Interviewer: The target is sulfurtransferase complex subunit TusC from Alteromonadaceae: MATLLIRQTHSPYDSSDASEGLDFALGATNFGHNVIVLFSGRGVLQLLNNQAPPAGTKNHAKRLNLLPLYDIEKCYVCSRSLTDFFPAALSDPTLLMNVVKPIETKEIASLLSQVDHVVTF

The starting binder is a nanobody, numbered sequentially along its chain: QVQLVETGGGLVQAGGSLRLSCAASGNIFGIGPMGWFRQAPGKQRELVAAIRPNGRTKYADSVKGRFTISRDNTKGSVYLQMNSLKPEDTAVYYCAAVSISSSGRYEGYWGRGTQVTVSS

Designer: All the structures and binding effects here are computed rather than measured.

Interviewer: Would the binder hold on more firmly with G to Q at position 35, R to N at 52 and A to I at 96?

Designer: No, it is predicted to hold far less firmly, with no reliable pose. Originally, binder G35 grazes target L69, A96 grazes target L66 and L69, and R52 hydrogen-bonds to the target's Y70 backbone. Larger residues at 35 and 96 may crowd those leucines, but no single change can be blamed.

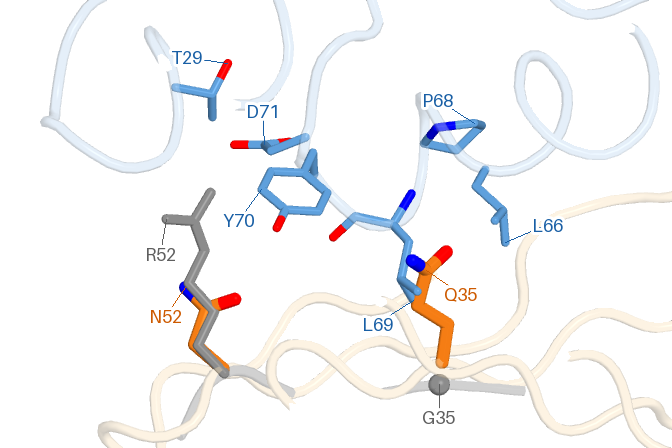
R to N at 52 and G to Q at 35, overlaid on the earlier pose near target L66, L69 and Y70, with old side chains gray, new ones orange and target residues blue. Throughout, dashed lines are the polar contacts of just the one model drawn; the text counts only contacts that most of the models share.

Interviewer: What does R to Q at position 52 alone, in CDR2, do to the interaction?

Designer: Nothing notable in the prediction. The glutamine bonds to the backbone of target L69 instead of Y70. Binder K58 trades its salt bridges with target D71 and E73 for backbone hydrogen bonds, so gains and losses may cancel. The baseline stays.

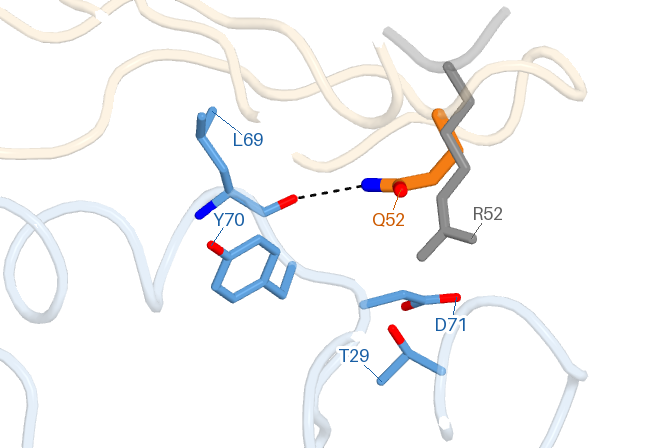
R to Q at 52, with target L69, Y70 and D71.

Interviewer: Does G to A at position 108, in CDR3, tend to improve or spoil binding?

Designer: It seems to do neither, as modelled. The glycine only brushes target L66, while alanine rests against target R63 and L66. A methyl group fits but apparently adds too little, so it is not kept.

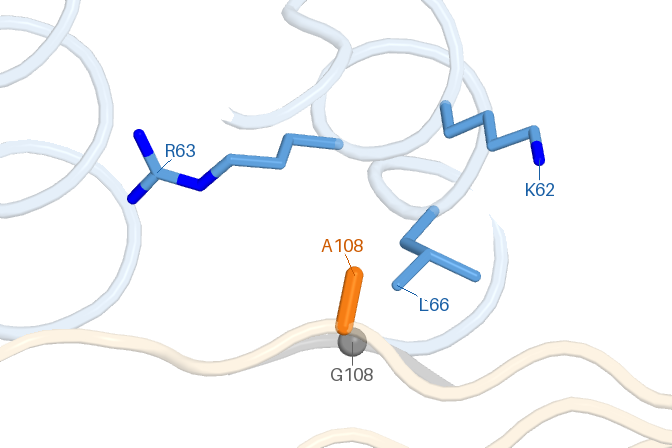
G to A at 108, with target R63 and L66.

Interviewer: Does a variant with G to L at position 35, R to K at 52 and Y to S at 106 gain or lose affinity?

Designer: It loses a great deal of predicted affinity, and no dependable pose emerges. Binder Y106, in CDR3, normally lies against target L26, G27 and Y70 and hydrogen-bonds to target D23, N30 and R63. Serine cannot cover that surface, and leucine at 35 may crowd target L69, but the changes can't be separated.

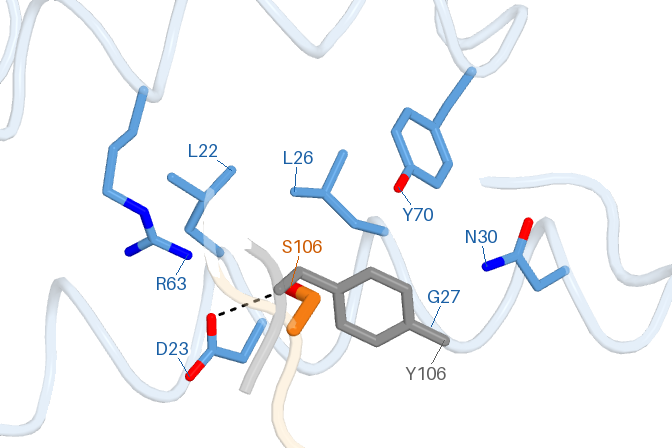
Y to S at 106, with target D23, L26, N30, R63 and Y70.

Interviewer: If we swap K to N at position 58, in CDR2, does the binder hold on differently?

Designer: Yes, it is predicted to hold better, and this becomes the baseline. The binder's lysine forms salt bridges with target D71 and E73, whereas asparagine simply sits against D71. Meanwhile, framework Q44 gains contact with target N49 and M97. A shorter, neutral side chain may let the binder settle better, even without the charge pairing.

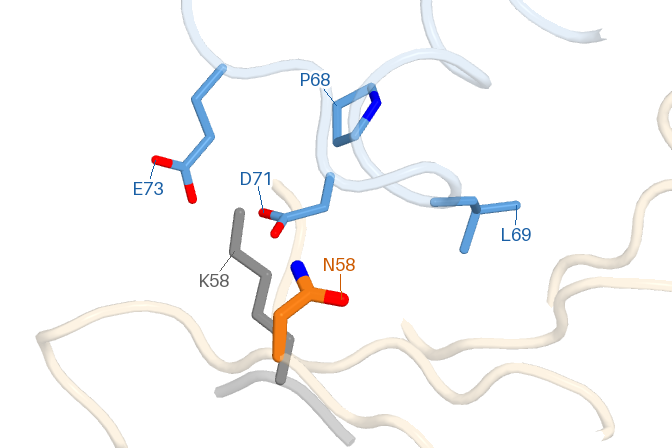
K to N at 58, with target D71 and E73.

Interviewer: Does E to D at position 107, in CDR3, make it bind better?

Designer: No, predicted binding is worse. The glutamate forms a salt bridge with the target's K58, while aspartate, one carbon shorter, finds no stable partner and may fall short in this pose. Binder Q44 also loses its new contacts. We keep the baseline.

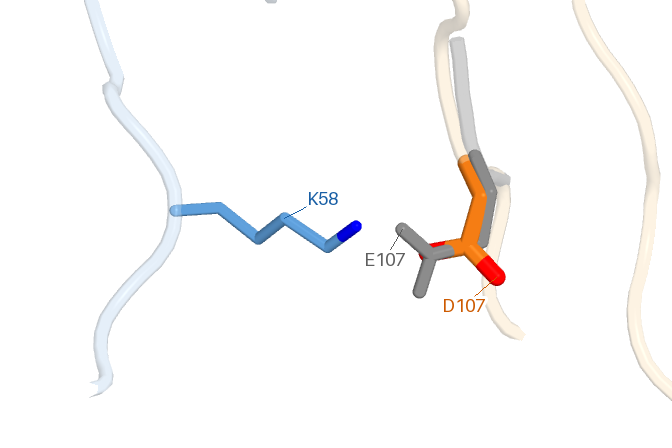
E to D at 107, with target K58.

Interviewer: Would it hold more firmly with that same E to D at position 107, plus V to S at 98 and I to L at 100, all in CDR3?

Designer: Yes, far more firmly in the model, and all three carry forward. Binder V98 lies against target L66 and Y70; serine leaves L66 and hydrogen-bonds to Y70 while still touching it. Position 100 has no lasting contact either way. This time D107 does pair with target K58, so its reach seems to depend on the surrounding loop. Binder F37 also meets target P68, and binder R52 bonds to target T29 and N30. This variant alone can't apportion the credit.

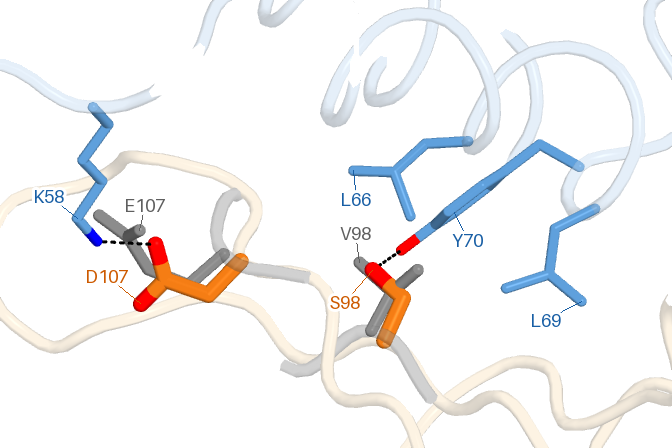
V to S at 98 and E to D at 107, with target K58, L66 and Y70.

Interviewer: What does going back, S to V at position 98, do to the interaction?

Designer: It loosens the predicted interaction greatly. Valine touches target L66 again but cannot hydrogen-bond to target Y70, and the contacts just gained by binder F37 and R52 vanish. With L100 and D107 still present, this singles out the serine as important, and it stays.

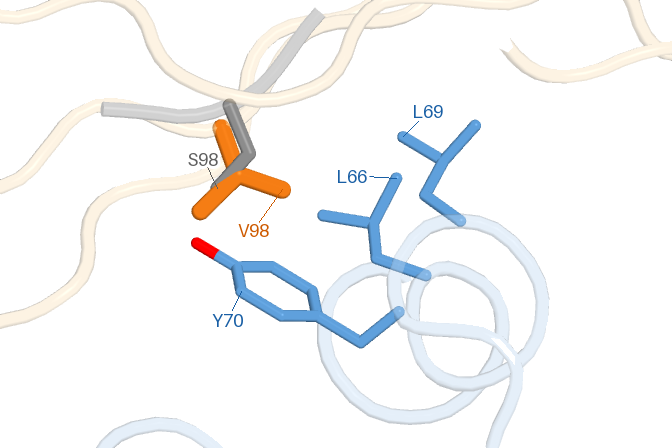
S to V at 98, with target L66, L69 and Y70.

Interviewer: Does combining P to L at position 33, N to S at 58 and S to R at 98 improve or spoil binding?

Designer: It is expected to spoil it badly, leaving no credible pose. In the baseline, binder P33 in CDR1 rests on target L69 and Y70, N58 on target D71, and S98 on target Y70. Arginine may be too bulky for the serine's place, though the other changes could contribute.

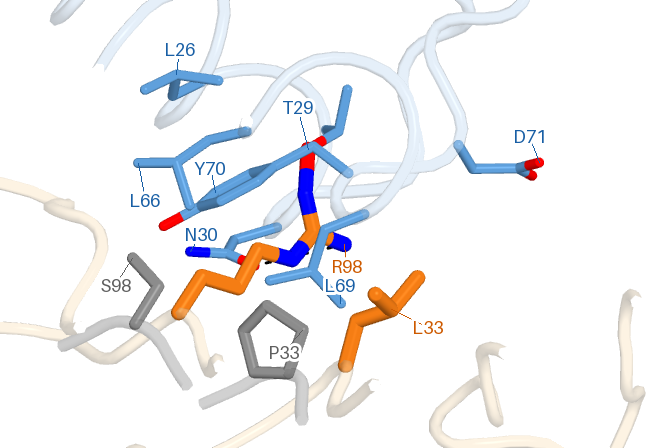
S to R at 98 and P to L at 33, with target L66, L69 and Y70.

Interviewer: Does S to D at position 98 gain or lose affinity?

Designer: It loses heavily in predicted affinity. Aspartate still hydrogen-bonds to target Y70, so that bond alone is not enough. It also presses on target L66, while binder Y106 loses contact with target Y70 and binder F37 with target N65. Extra size and a charge beside a leucine probably both cost something.

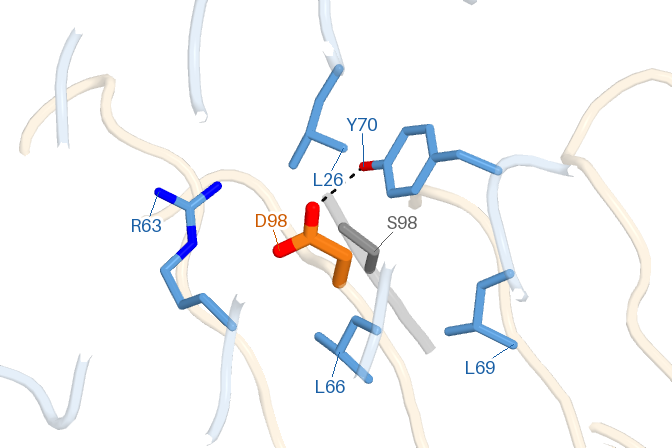
S to D at 98, with target L66 and Y70.

Interviewer: With Y to E at position 106, does the binder hold on differently?

Designer: Yes, its modelled hold is far weaker. Glutamate keeps a backbone hydrogen bond with target R63, but lies against target K58, N59 and R63, abandoning the tyrosine's contacts with target D23, L26, G27, N30 and Y70. Nearby positive charges apparently can't make up for a broad aromatic ring, so the tyrosine stays.

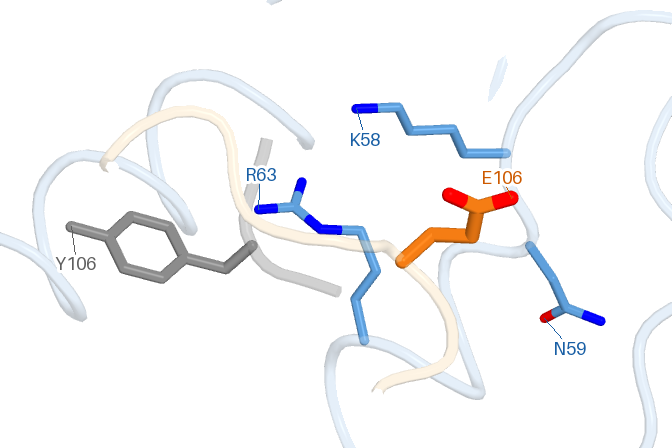
Y to E at 106, with the old binder overlaid on the new pose near target K58, N59 and R63.

Interviewer: Does R to T at position 52 make it bind better?

Designer: No, computed binding stays about the same, as does the baseline. The arginine hydrogen-bonds to target T29, N30 and the Y70 backbone, while threonine makes no persistent contact. Those bonds seem to add little, perhaps because water satisfies the same groups nearly as well.

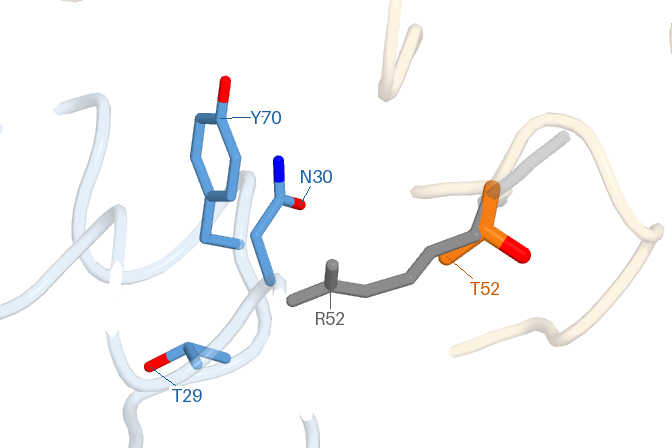
R to T at 52, with target T29, N30 and Y70.

Interviewer: Would it hold more firmly with G to M at position 108?

Designer: Yes, more firmly by prediction, making this the baseline. Where glycine skims target L66, methionine lies across target N65, L66 and L69, though binder R52 loses its bond to target T29. The long, flexible, nonpolar chain probably covers leucine surface that alanine could not reach.

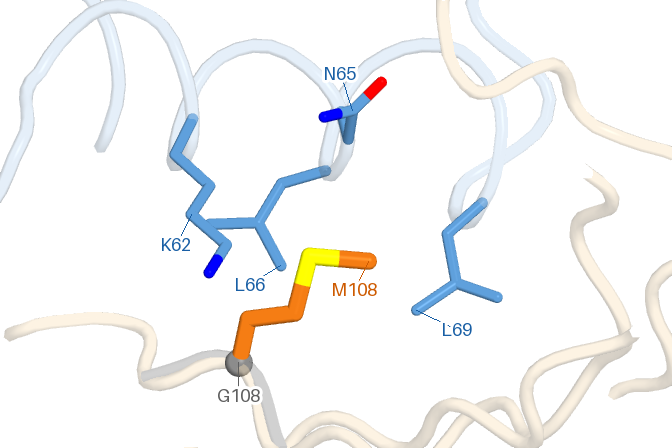
G to M at 108, with target N65, L66 and L69.

Interviewer: What does G to S at position 35, in CDR1, do to the interaction?

Designer: It loosens it in the model, so glycine stays. Serine makes fuller contact with target L69, but binder A50 loses that leucine, F37 loses target P68 and N58 loses target D71. Even a small side chain seems to push the surfaces apart, consistent with the earlier variants carrying glutamine or leucine here.

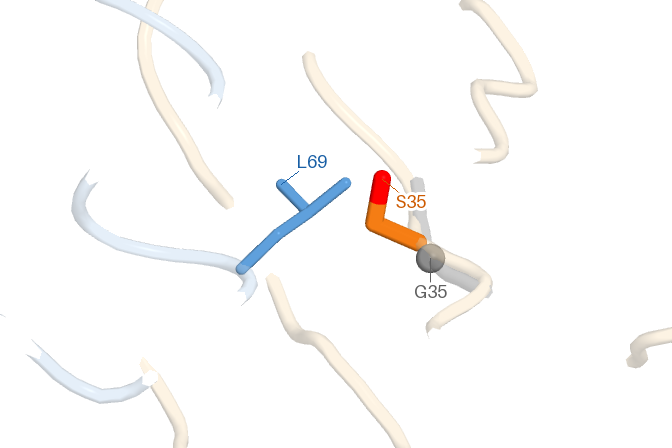
G to S at 35, with target L69.

Interviewer: Does R to H at position 56, in CDR2, improve or spoil binding?

Designer: Neither, in the prediction. The arginine has no regular partner, and histidine adds a hydrogen bond to target D71. A bond at the edge of the site may be worth little, and the change is not kept.

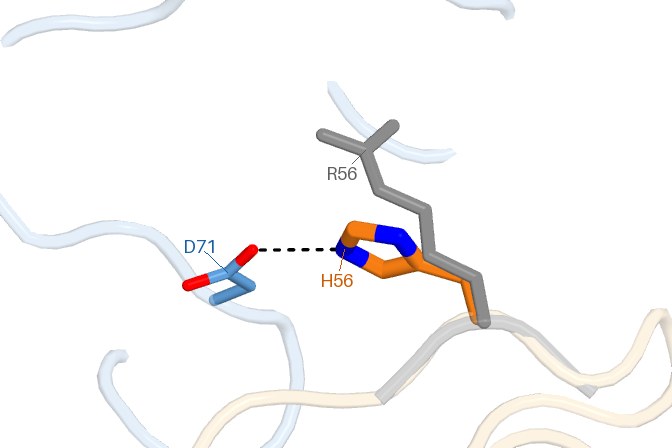
R to H at 56, with target D71.

Interviewer: Does P to F at position 33 gain or lose affinity?

Designer: It loses predicted affinity, so proline stays. Both residues lie against target L69 and Y70, and the local contacts don't explain the drop. Binder W110 loses touch with target K62, which might mean the larger ring shifts the binder.

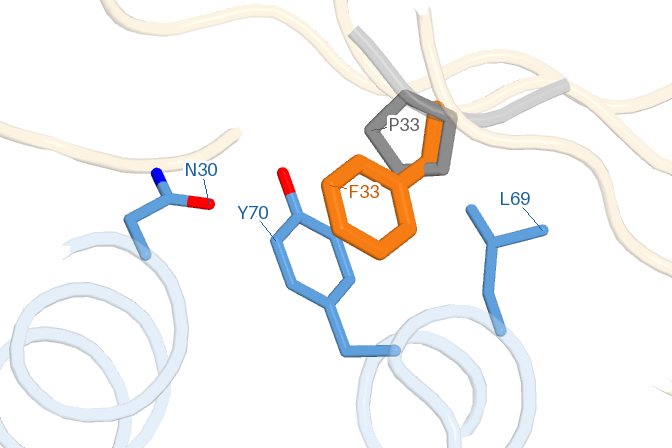
P to F at 33, with target L69 and Y70.

Interviewer: If we swap S to M at position 98, does the hold change?

Designer: Yes, the predicted hold is much weaker. Methionine touches target L66 and Y70 but gives up the hydrogen bond to Y70, and binder W110 again loses target K62. Like valine and aspartate, it is larger than serine and reaches L66, suggesting that this spot needs something both small and polar.

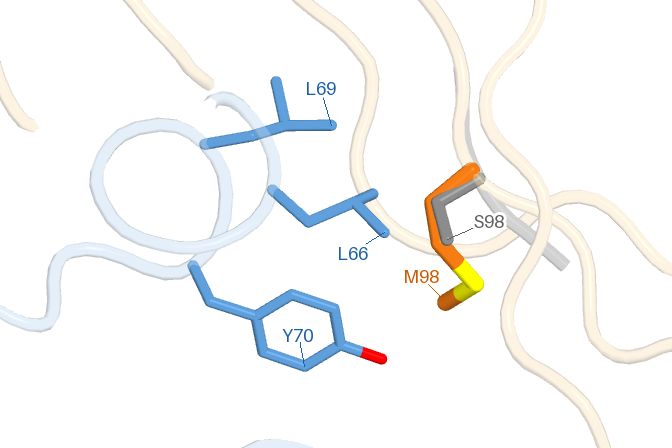
S to M at 98, with target L66 and Y70.

Interviewer: Which design comes out best overall?

Designer: The one with K to N at position 58, V to S at 98, I to L at 100, E to D at 107 and G to M at 108. It is predicted to bind far better than the start, with a confidently modelled interface: QVQLVETGGGLVQAGGSLRLSCAASGNIFGIGPMGWFRQAPGKQRELVAAIRPNGRTNYADSVKGRFTISRDNTKGSVYLQMNSLKPEDTAVYYCAASSLSSSGRYDMYWGRGTQVTVSS

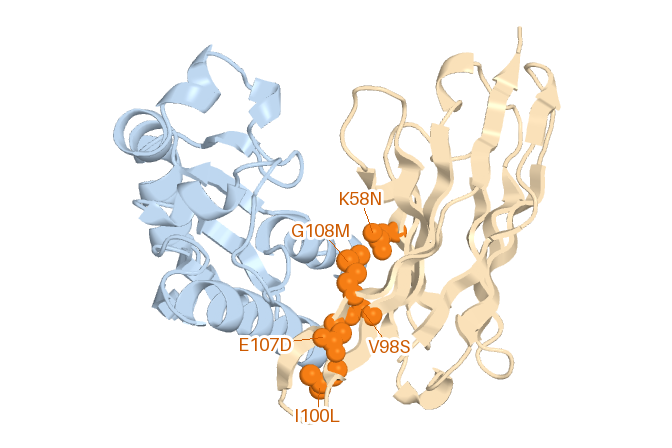
The final complex, with the target pale blue, the binder pale orange and side chains that differ from the start as orange spheres.

Interviewer: So what does this target want from a binder?

Designer: The predictions favor close cover of its helical stretch from N65 to Y70. Binder P33, F37, L47, A50 and M108 supply nonpolar contact around target L66, P68 and L69, with a long, flexible chain doing well at 108. They favor a small hydroxyl side chain at binder 98 facing target Y70, an aromatic at 106 across target L26 and G27, and glycine at 35.

Around that core, they favor neutral asparagine over lysine at binder 58, and an acid at 107 that can reach target K58. Framework Q44 and R45 bond to the target loop around N98, and W110 rests on target K62 and N65, though none of those is varied. Binder positions 52 and 56 look tolerant. The changes to avoid, on these predictions, are added bulk at 33 or 35, size or charge at 98, and loss of the ring at 106.